# Fitting a helical minibinder to an anti-sigma factor antagonist

How can a binder cover a greasy surface while accommodating the charges around it? This site, on an anti-sigma factor antagonist from the Terrabacteria group, mixes leucine, valine and isoleucine with lysine and arginine, mostly along helices. All structures and binding outcomes here are computed, and none has been measured.

Target sequence: MELDVRATRENGVCVLELHGEVDVYTSPALKERLVAAIEDGCNDIVVALDGVGFIDSSGLGVLVGGLRRAKERGGAIRLVCTRDNILKIFRITGLDKVFPTFATLEEAKEF

Starting binder: SSEEEEERIKRRLEEAFEKLFDILERDLGPGVAERLRRRLERLRREFGGSLERVLRILRLIEEFLEALEREEEEEEEEEEE

The predicted pose of the binder on its target:
């Protein structure tokens, strides 16, 4: 039920590193950080999920909503994830075809 | 019968996927729904007669649809400000 979000900005790319769980109780905090990054002019965002043990439909909805906002400004959201339980959720929902997903932060930043 | 109930559940799951794919294509661009429908064809083989797995997937997709609607409603309220 806790989520920590660390944000950094490098070369026009904002990185949101997540630790904990994303659910109905924590997804509003994730949304606030995504919206804040976009409003601060960072339209290319990397969301790092390797610290996330669980994500539910609320978290998925926030990610899609964030992508919609970023695309309105010509930007994108990319993911870093190597956790099989999370990757299965993206595969089942089709989000693996929607979000470019990488095994490392360096790959996601260079995309 | 239980066979009829299973078929209703599978039909509901396919309907939920179609709604999801339509929303994602509307929001993210042309061609998205077609790619995802091809993925669904492959996923049917993975459903393998396990009603329990089908039900878990149905719950996930329906909850995701609700979450997408909620996010859209919140964005509309923000734009009205």
């Amino acid at each position: 039920m806790e989520l920590d979000v660390r944000a950094t900005r490098e070369n026009g790319v904002c990185v949101l590193e997540l630790h904990g769980e994303v659910d109905v109780y924590t997804s509003p905090a994730l949304k606030e950080r995504l919206v804040a990054a976009i409003e601060d002019g960072c339209n290319d965002i990397v969301v790092a999920l390797d610290g996330v043990g669980f994500i539910d439909s609320s978290g998925l909805g926030v990610l899609v909503g964030g992508l919609r906002r970023a695309k309105e400004r010509g930007g994108a959201i990319r993911l870093v994830c190597t956790r099989d339980n999370i990757l299965k959720i993206f595969r089942i929902t089709g989000l693996d075809k929607v979000f470019p997903t990488f095994a490392t932060l360096e790959e996601a930043k260079e995309f | 019968s239980s066979e009829e109930e299973e078929e209703r559940i599978k039909r509901r799951l396919e309907e939920a996927f179609e709604k999801l794919f339509d929303i994602l294509e509307r929001d993210l661009g042309p061609g998205v729904a077609e790619r995802l429908r091809r993925r669904l064809e492959r996923l049917r083989r993975e459903f393998g007669g396990s009603l329990e797995r089908v039900l878990r997937i149905l719950r996930l997709i329906e909850e995701f649809l609700e979450a997408l609607e909620r996010e859209e409603e919140e964005e509309e309220e923000e734009e009205e400000e």

The binder has three helices. Each mutant is made from, and compared with, the baseline, meaning the best design so far. Residues belong to the binder unless labelled as the target's.

## The central patch and its charged rim

Would one expect p.Leu28Met + p.Leu68Lys to bind less well than the baseline? Leu28, in helix 1, rests against target Leu67 and Val98 and makes a backbone hydrogen bond to target Lys71. Leu68, in helix 3, touches target Val64.

Prediction: Yes, far less well. No reliable binding arrangement emerges. A charge on a hydrophobic contact is a plausible cause, but this pair cannot separate the edits.

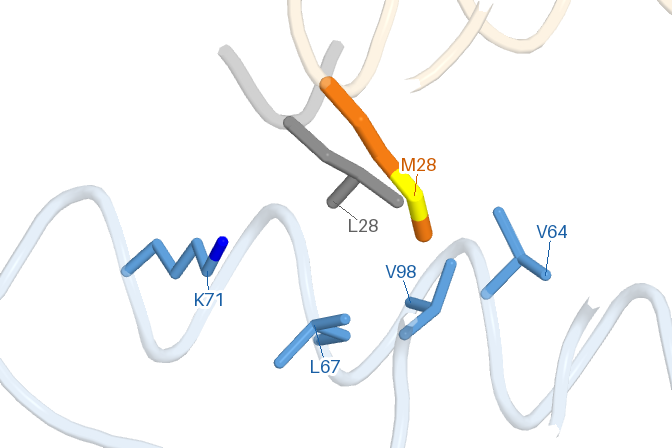
The p.Leu28Met edit near target Val64, Leu67, Lys71 and Val98; close-ups show old side chains gray, new ones orange and target residues blue. Only one of the repeated predictions is pictured each time, with dashes for its possible hydrogen bonds; the discussion ignores those that don't recur across predictions.

What is the verdict on p.Glu71Tyr? Glu71, in helix 3, forms a salt bridge with target Lys31 and lies against target Gly61 and Val62.

Prediction: Neutral, with binding about the same. Tyrosine contacts target Lys31, Val62 and Gly65, while Glu75 switches its salt bridge from target Arg68 to Lys31. The ring and the replacement bridge may offset the lost pairings.

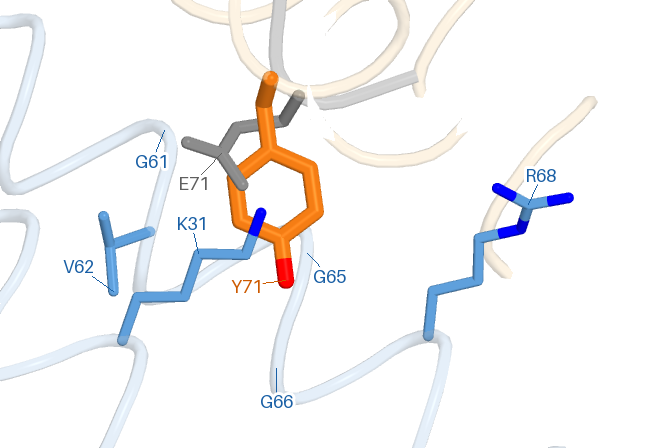
The p.Glu71Tyr edit beside target Lys31, Gly61, Val62 and Gly65.

Would switching to p.Ala67Leu + p.Arg70Lys improve our hit? In helix 3, Ala67 sits against target Ser57, and Arg70 grazes target Ser58.

Prediction: No, a large setback. The binder's placement becomes uncertain. Leucine may be too bulky for alanine's space, although neither edit is tested alone.

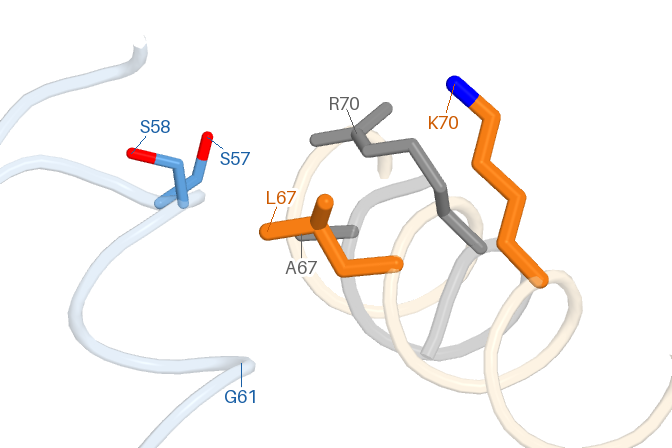
The p.Ala67Leu + p.Arg70Lys edits near target Ser57, Ser58 and Gly61.

Is p.Arg39Glu + p.Glu72Asp an improvement on the baseline? Arg39, in helix 2, pairs with target Asp96 and hydrogen-bonds to the target Arg91 backbone, but lies near the like charge of target Lys97. Glu72, in helix 3, just brushes target Arg68.

Prediction: No, it is on par. Glu39 forms a salt bridge with target Arg91, Asp72 forms one with target Arg68, and Arg35 takes over target Asp96. This mixed-charge rim seems to offer alternative partners.

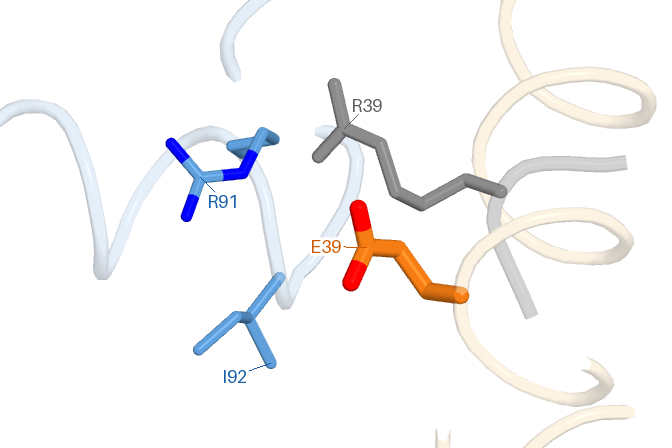
The p.Arg39Glu edit by target Arg91 and Ile92, with the old binder superimposed on the new pose.

Should we expect weaker binding from p.Leu24Phe + p.Glu78Asp? Leu24, in helix 1, contacts target Val64. Glu78, in helix 3, pairs with target Lys31 and Arg69.

Prediction: No, comparable binding is expected. Phenylalanine contacts target Leu95 and Val98 instead, and the shorter aspartate keeps only the bridge to target Arg69. The changes may be individually minor or may cancel.

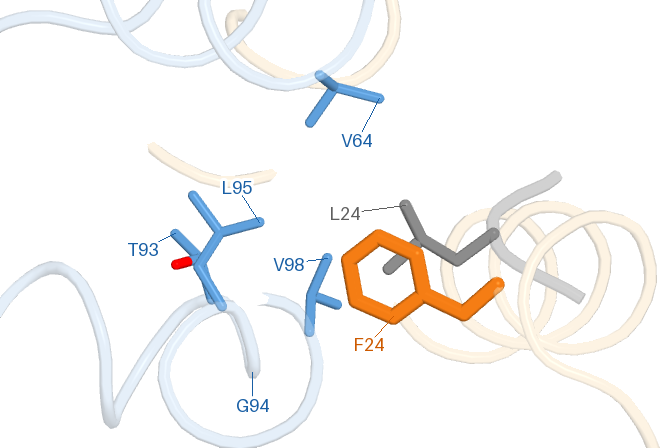
The p.Leu24Phe edit among target Val64, Leu95 and Val98.

How does p.Leu68Lys fare alone, replacing the leucine that meets target Val64?

Prediction: Unfavourably, with much weaker binding. No dependable pose is found, so this edit is enough to account for the result with p.Leu28Met + p.Leu68Lys. Lysine probably pays to shed water against valine, and nearby target Arg68 may repel it.

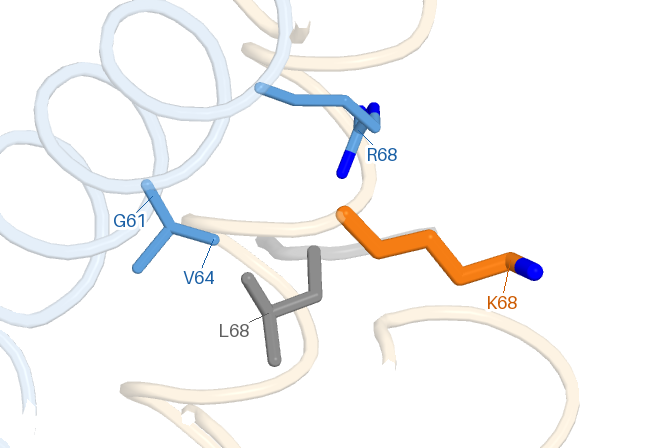
The p.Leu68Lys edit near target Gly61, Val64 and Arg68, with the mutant overlaid on the earlier design's pose.

## Around target Ile92 and along helix 3

Would adopting p.Phe17Tyr + p.Glu63Ser give a better hit? Phe17, in helix 1, only skims target Ile92, as Glu63, in helix 3, does target Ser57.

Prediction: Yes, an improvement, and both edits enter the baseline. Tyr17 hydrogen-bonds to the target Ile92 backbone, while Ser63 stays in faint contact with target Ser57. Tyrosine's added hydroxyl is an appealing explanation, but removing the glutamate could also contribute.

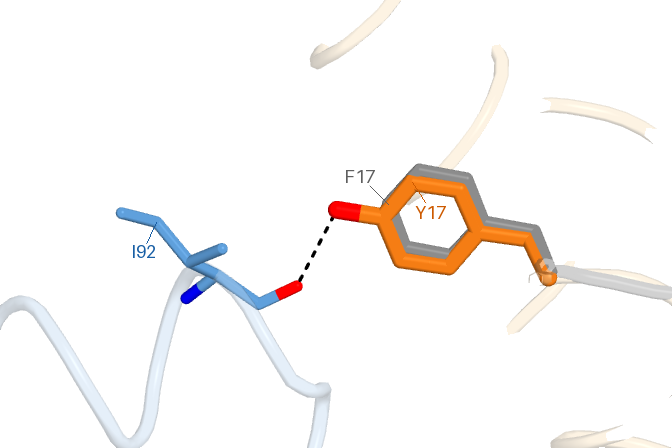
The p.Phe17Tyr edit next to target Ile92.

Does p.Phe64Val + p.Glu71Phe improve on this baseline? Phe64, in helix 3, nestles among target Leu60, Val64, Thr93 and Leu95, and Glu71 pairs with target Lys31.

Prediction: No, it is a long step backward. The new valine reaches only target Ser57 and Leu60. Phe71 contacts target Lys31, Val62 and Gly65 but cannot form a salt bridge. Since tyrosine was tolerated at 71, an underfilled patch at 64 is the likelier, though unproven, cause.

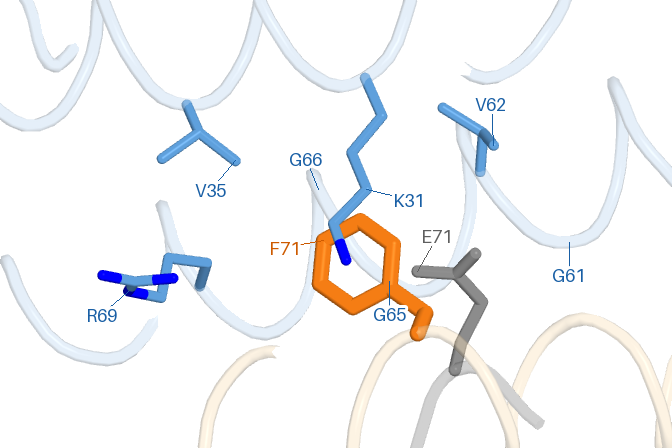
The p.Glu71Phe edit near target Lys31, Val62 and Gly65.

Would one anticipate weaker binding from p.Leu51Val? Leu51, in helix 3, has no persistent contact with the target.

Prediction: No, similar binding is anticipated. Valine makes no lasting contact either, which probably explains the indifference.

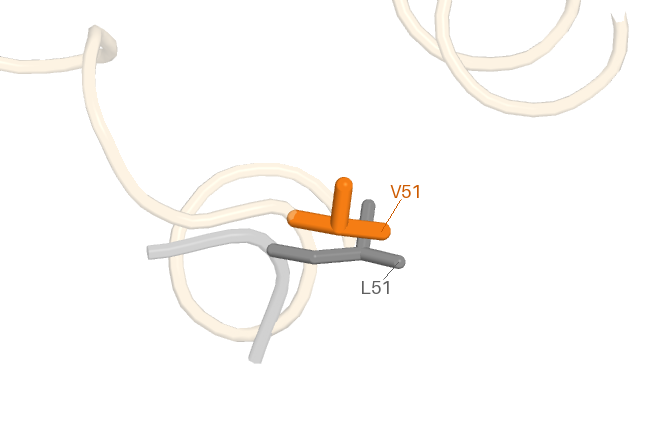
The p.Leu51Val edit, with no target residue close enough to draw.

What is the verdict on p.Phe64Leu, which replaces the ring lying among target Leu60, Val64, Thr93 and Leu95?

Prediction: Neutral, with little change in binding. Leucine keeps target Leu60 and Thr93 but loses the others. An aromatic ring appears dispensable if a sizeable hydrophobic side chain remains.

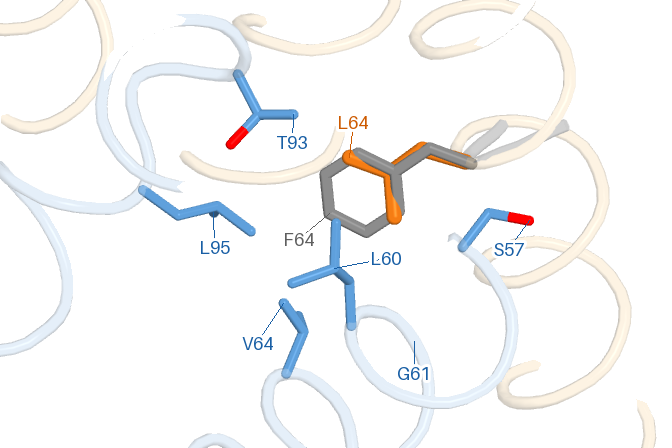
The p.Phe64Leu edit facing target Leu60, Val64, Thr93 and Leu95.

Would moving to p.Ile57Thr improve our hit? Ile57, in helix 3, leans on target Ile92.

Prediction: No, a lateral change. The smaller, more polar threonine hardly reaches target Ile92, suggesting that this contact contributes little.

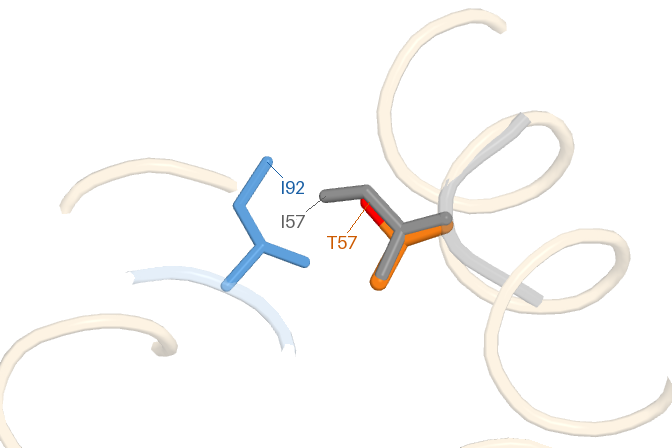
The p.Ile57Thr edit beside target Ile92.

Is p.Leu24Trp + p.Leu43Trp better than the baseline? Leu24 touches target Val64, while Leu43, in helix 2, brushes target Arg91 and Ile92.

Prediction: No, it is about level. Trp24 spans target Val64, Leu95 and Val98, and Trp43 settles against target Arg91 and Ile92. However, Asp27 and Leu28 lose packing against target Arg68, and Leu28 also leaves target Leu67. The bulk may redistribute contact without adding much.

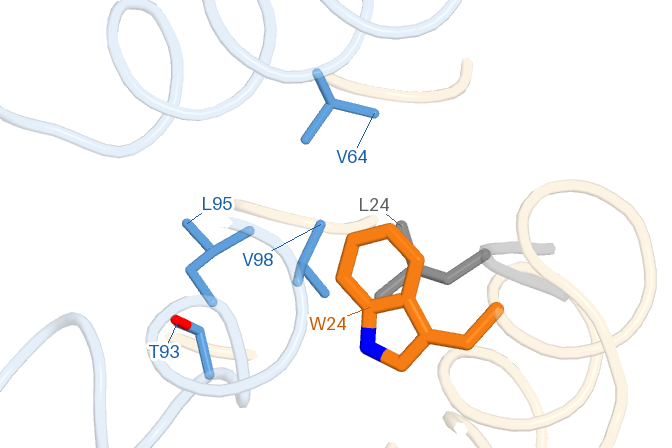
The p.Leu24Trp edit among target Val64, Thr93, Leu95 and Val98.

Would one expect p.Ile61Trp to bind less well? Ile61, in helix 3, presses against target Thr93.

Prediction: Yes, much less well. The complex has no convincing modelled arrangement. Tryptophan may crowd the interface or disturb the binder's own helix packing.

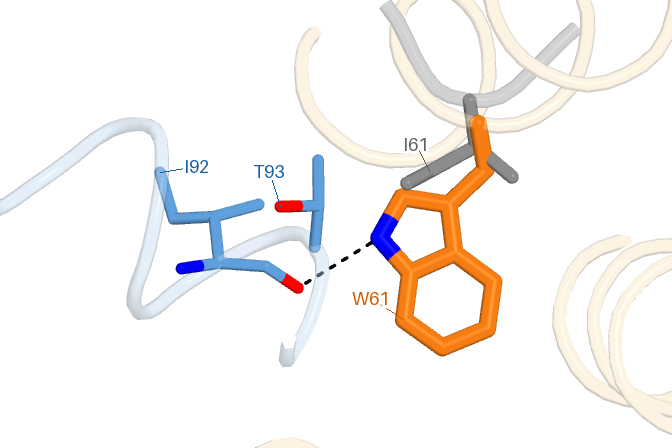
The p.Ile61Trp edit near target Ile92 and Thr93.

## The flanks of the hydrophobic patch

How does p.Ser63His + p.Glu71Tyr fare? Ser63 lightly touches target Ser57, and Glu71 pairs with target Lys31.

Prediction: Unfavourably, with far weaker binding. His63 still only grazes target Ser57. Tyr71 contacts target Lys31, Val62 and Gly65, hydrogen-bonding to the glycine's backbone. These contacts do not explain the drop. Tyr71 was neutral in the starting design, so suspicion falls on histidine or on the combination in this baseline.

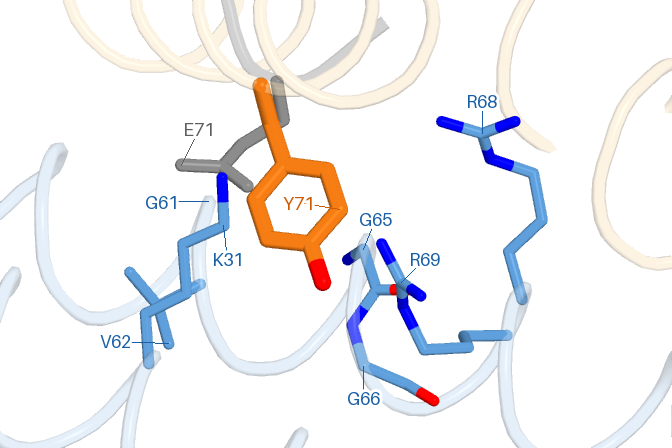
The p.Glu71Tyr edit near target Lys31, Val62, Gly65 and Arg69.

Would exchanging the baseline for p.Phe64Glu + p.Glu75Ala help? Phe64 covers the patch around target Leu60 and Leu95. Glu75, in helix 3, forms a salt bridge with target Arg68.

Prediction: No, a major setback. The binder cannot be placed with confidence. Burying a carboxylate among hydrophobic residues is probably costly, though the lost salt bridge may matter too.

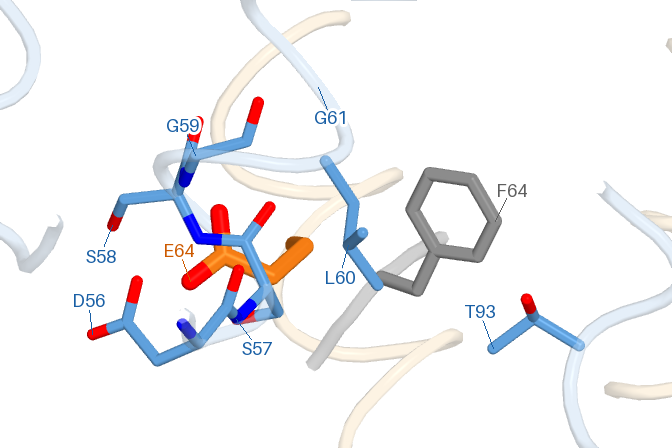
The p.Phe64Glu edit near target Ser57, Leu60 and Thr93, with the mutant overlaid on the earlier design's pose.

Is p.Asp27Ile an improvement on the baseline? Asp27, in helix 1, lies against target Arg68 and forms a salt bridge with it.

Prediction: Yes, an improvement, and it joins the baseline. Isoleucine contacts target Val64 as well as Arg68. Leu24 gains target Leu95, and Leu28 gains target Val64 and a backbone hydrogen bond to target Lys71, although Glu71 loses some packing. Wider hydrophobic coverage seems to outweigh the lost salt bridge.

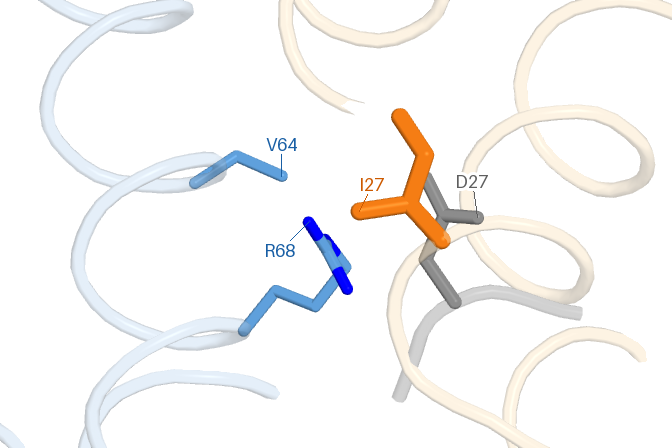
The p.Asp27Ile edit beside target Val64 and Arg68.

## What this target wants

The best design carries p.Phe17Tyr + p.Asp27Ile + p.Glu63Ser. It is predicted to bind far better than the starting binder, with a confidently modelled interface.

Final binder: SSEEEEERIKRRLEEAYEKLFDILERILGPGVAERLRRRLERLRREFGGSLERVLRILRLIESFLEALEREEEEEEEEEEE

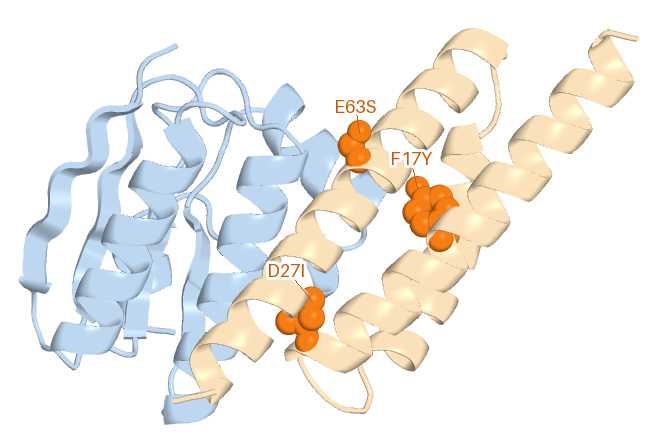
The final complex, with the target pale blue, the binder pale orange and side chains that differ from the start as orange spheres.

The predictions favor hydrophobic cover over target Val64 and its neighbours, supplied by Leu24, Ile27, Leu28, Phe64 and Leu68. Position 64 also accepts leucine, and 24 tolerates aromatic rings in the pairs tried. Ile61 suits target Thr93. Tyr17, which reaches the target Ile92 backbone, and Ser63 are favored together.

At the rim, Glu71, Glu74, Glu75 and Glu78 meet target Lys31, Arg68 and Arg69, and Arg39 meets target Asp96, though several of these pairings appear replaceable.

The predictions argue most clearly against lysine at 68 and tryptophan at 61. On the less certain evidence of paired edits, they also discourage valine or glutamate at 64, leucine at 67 and histidine at 63.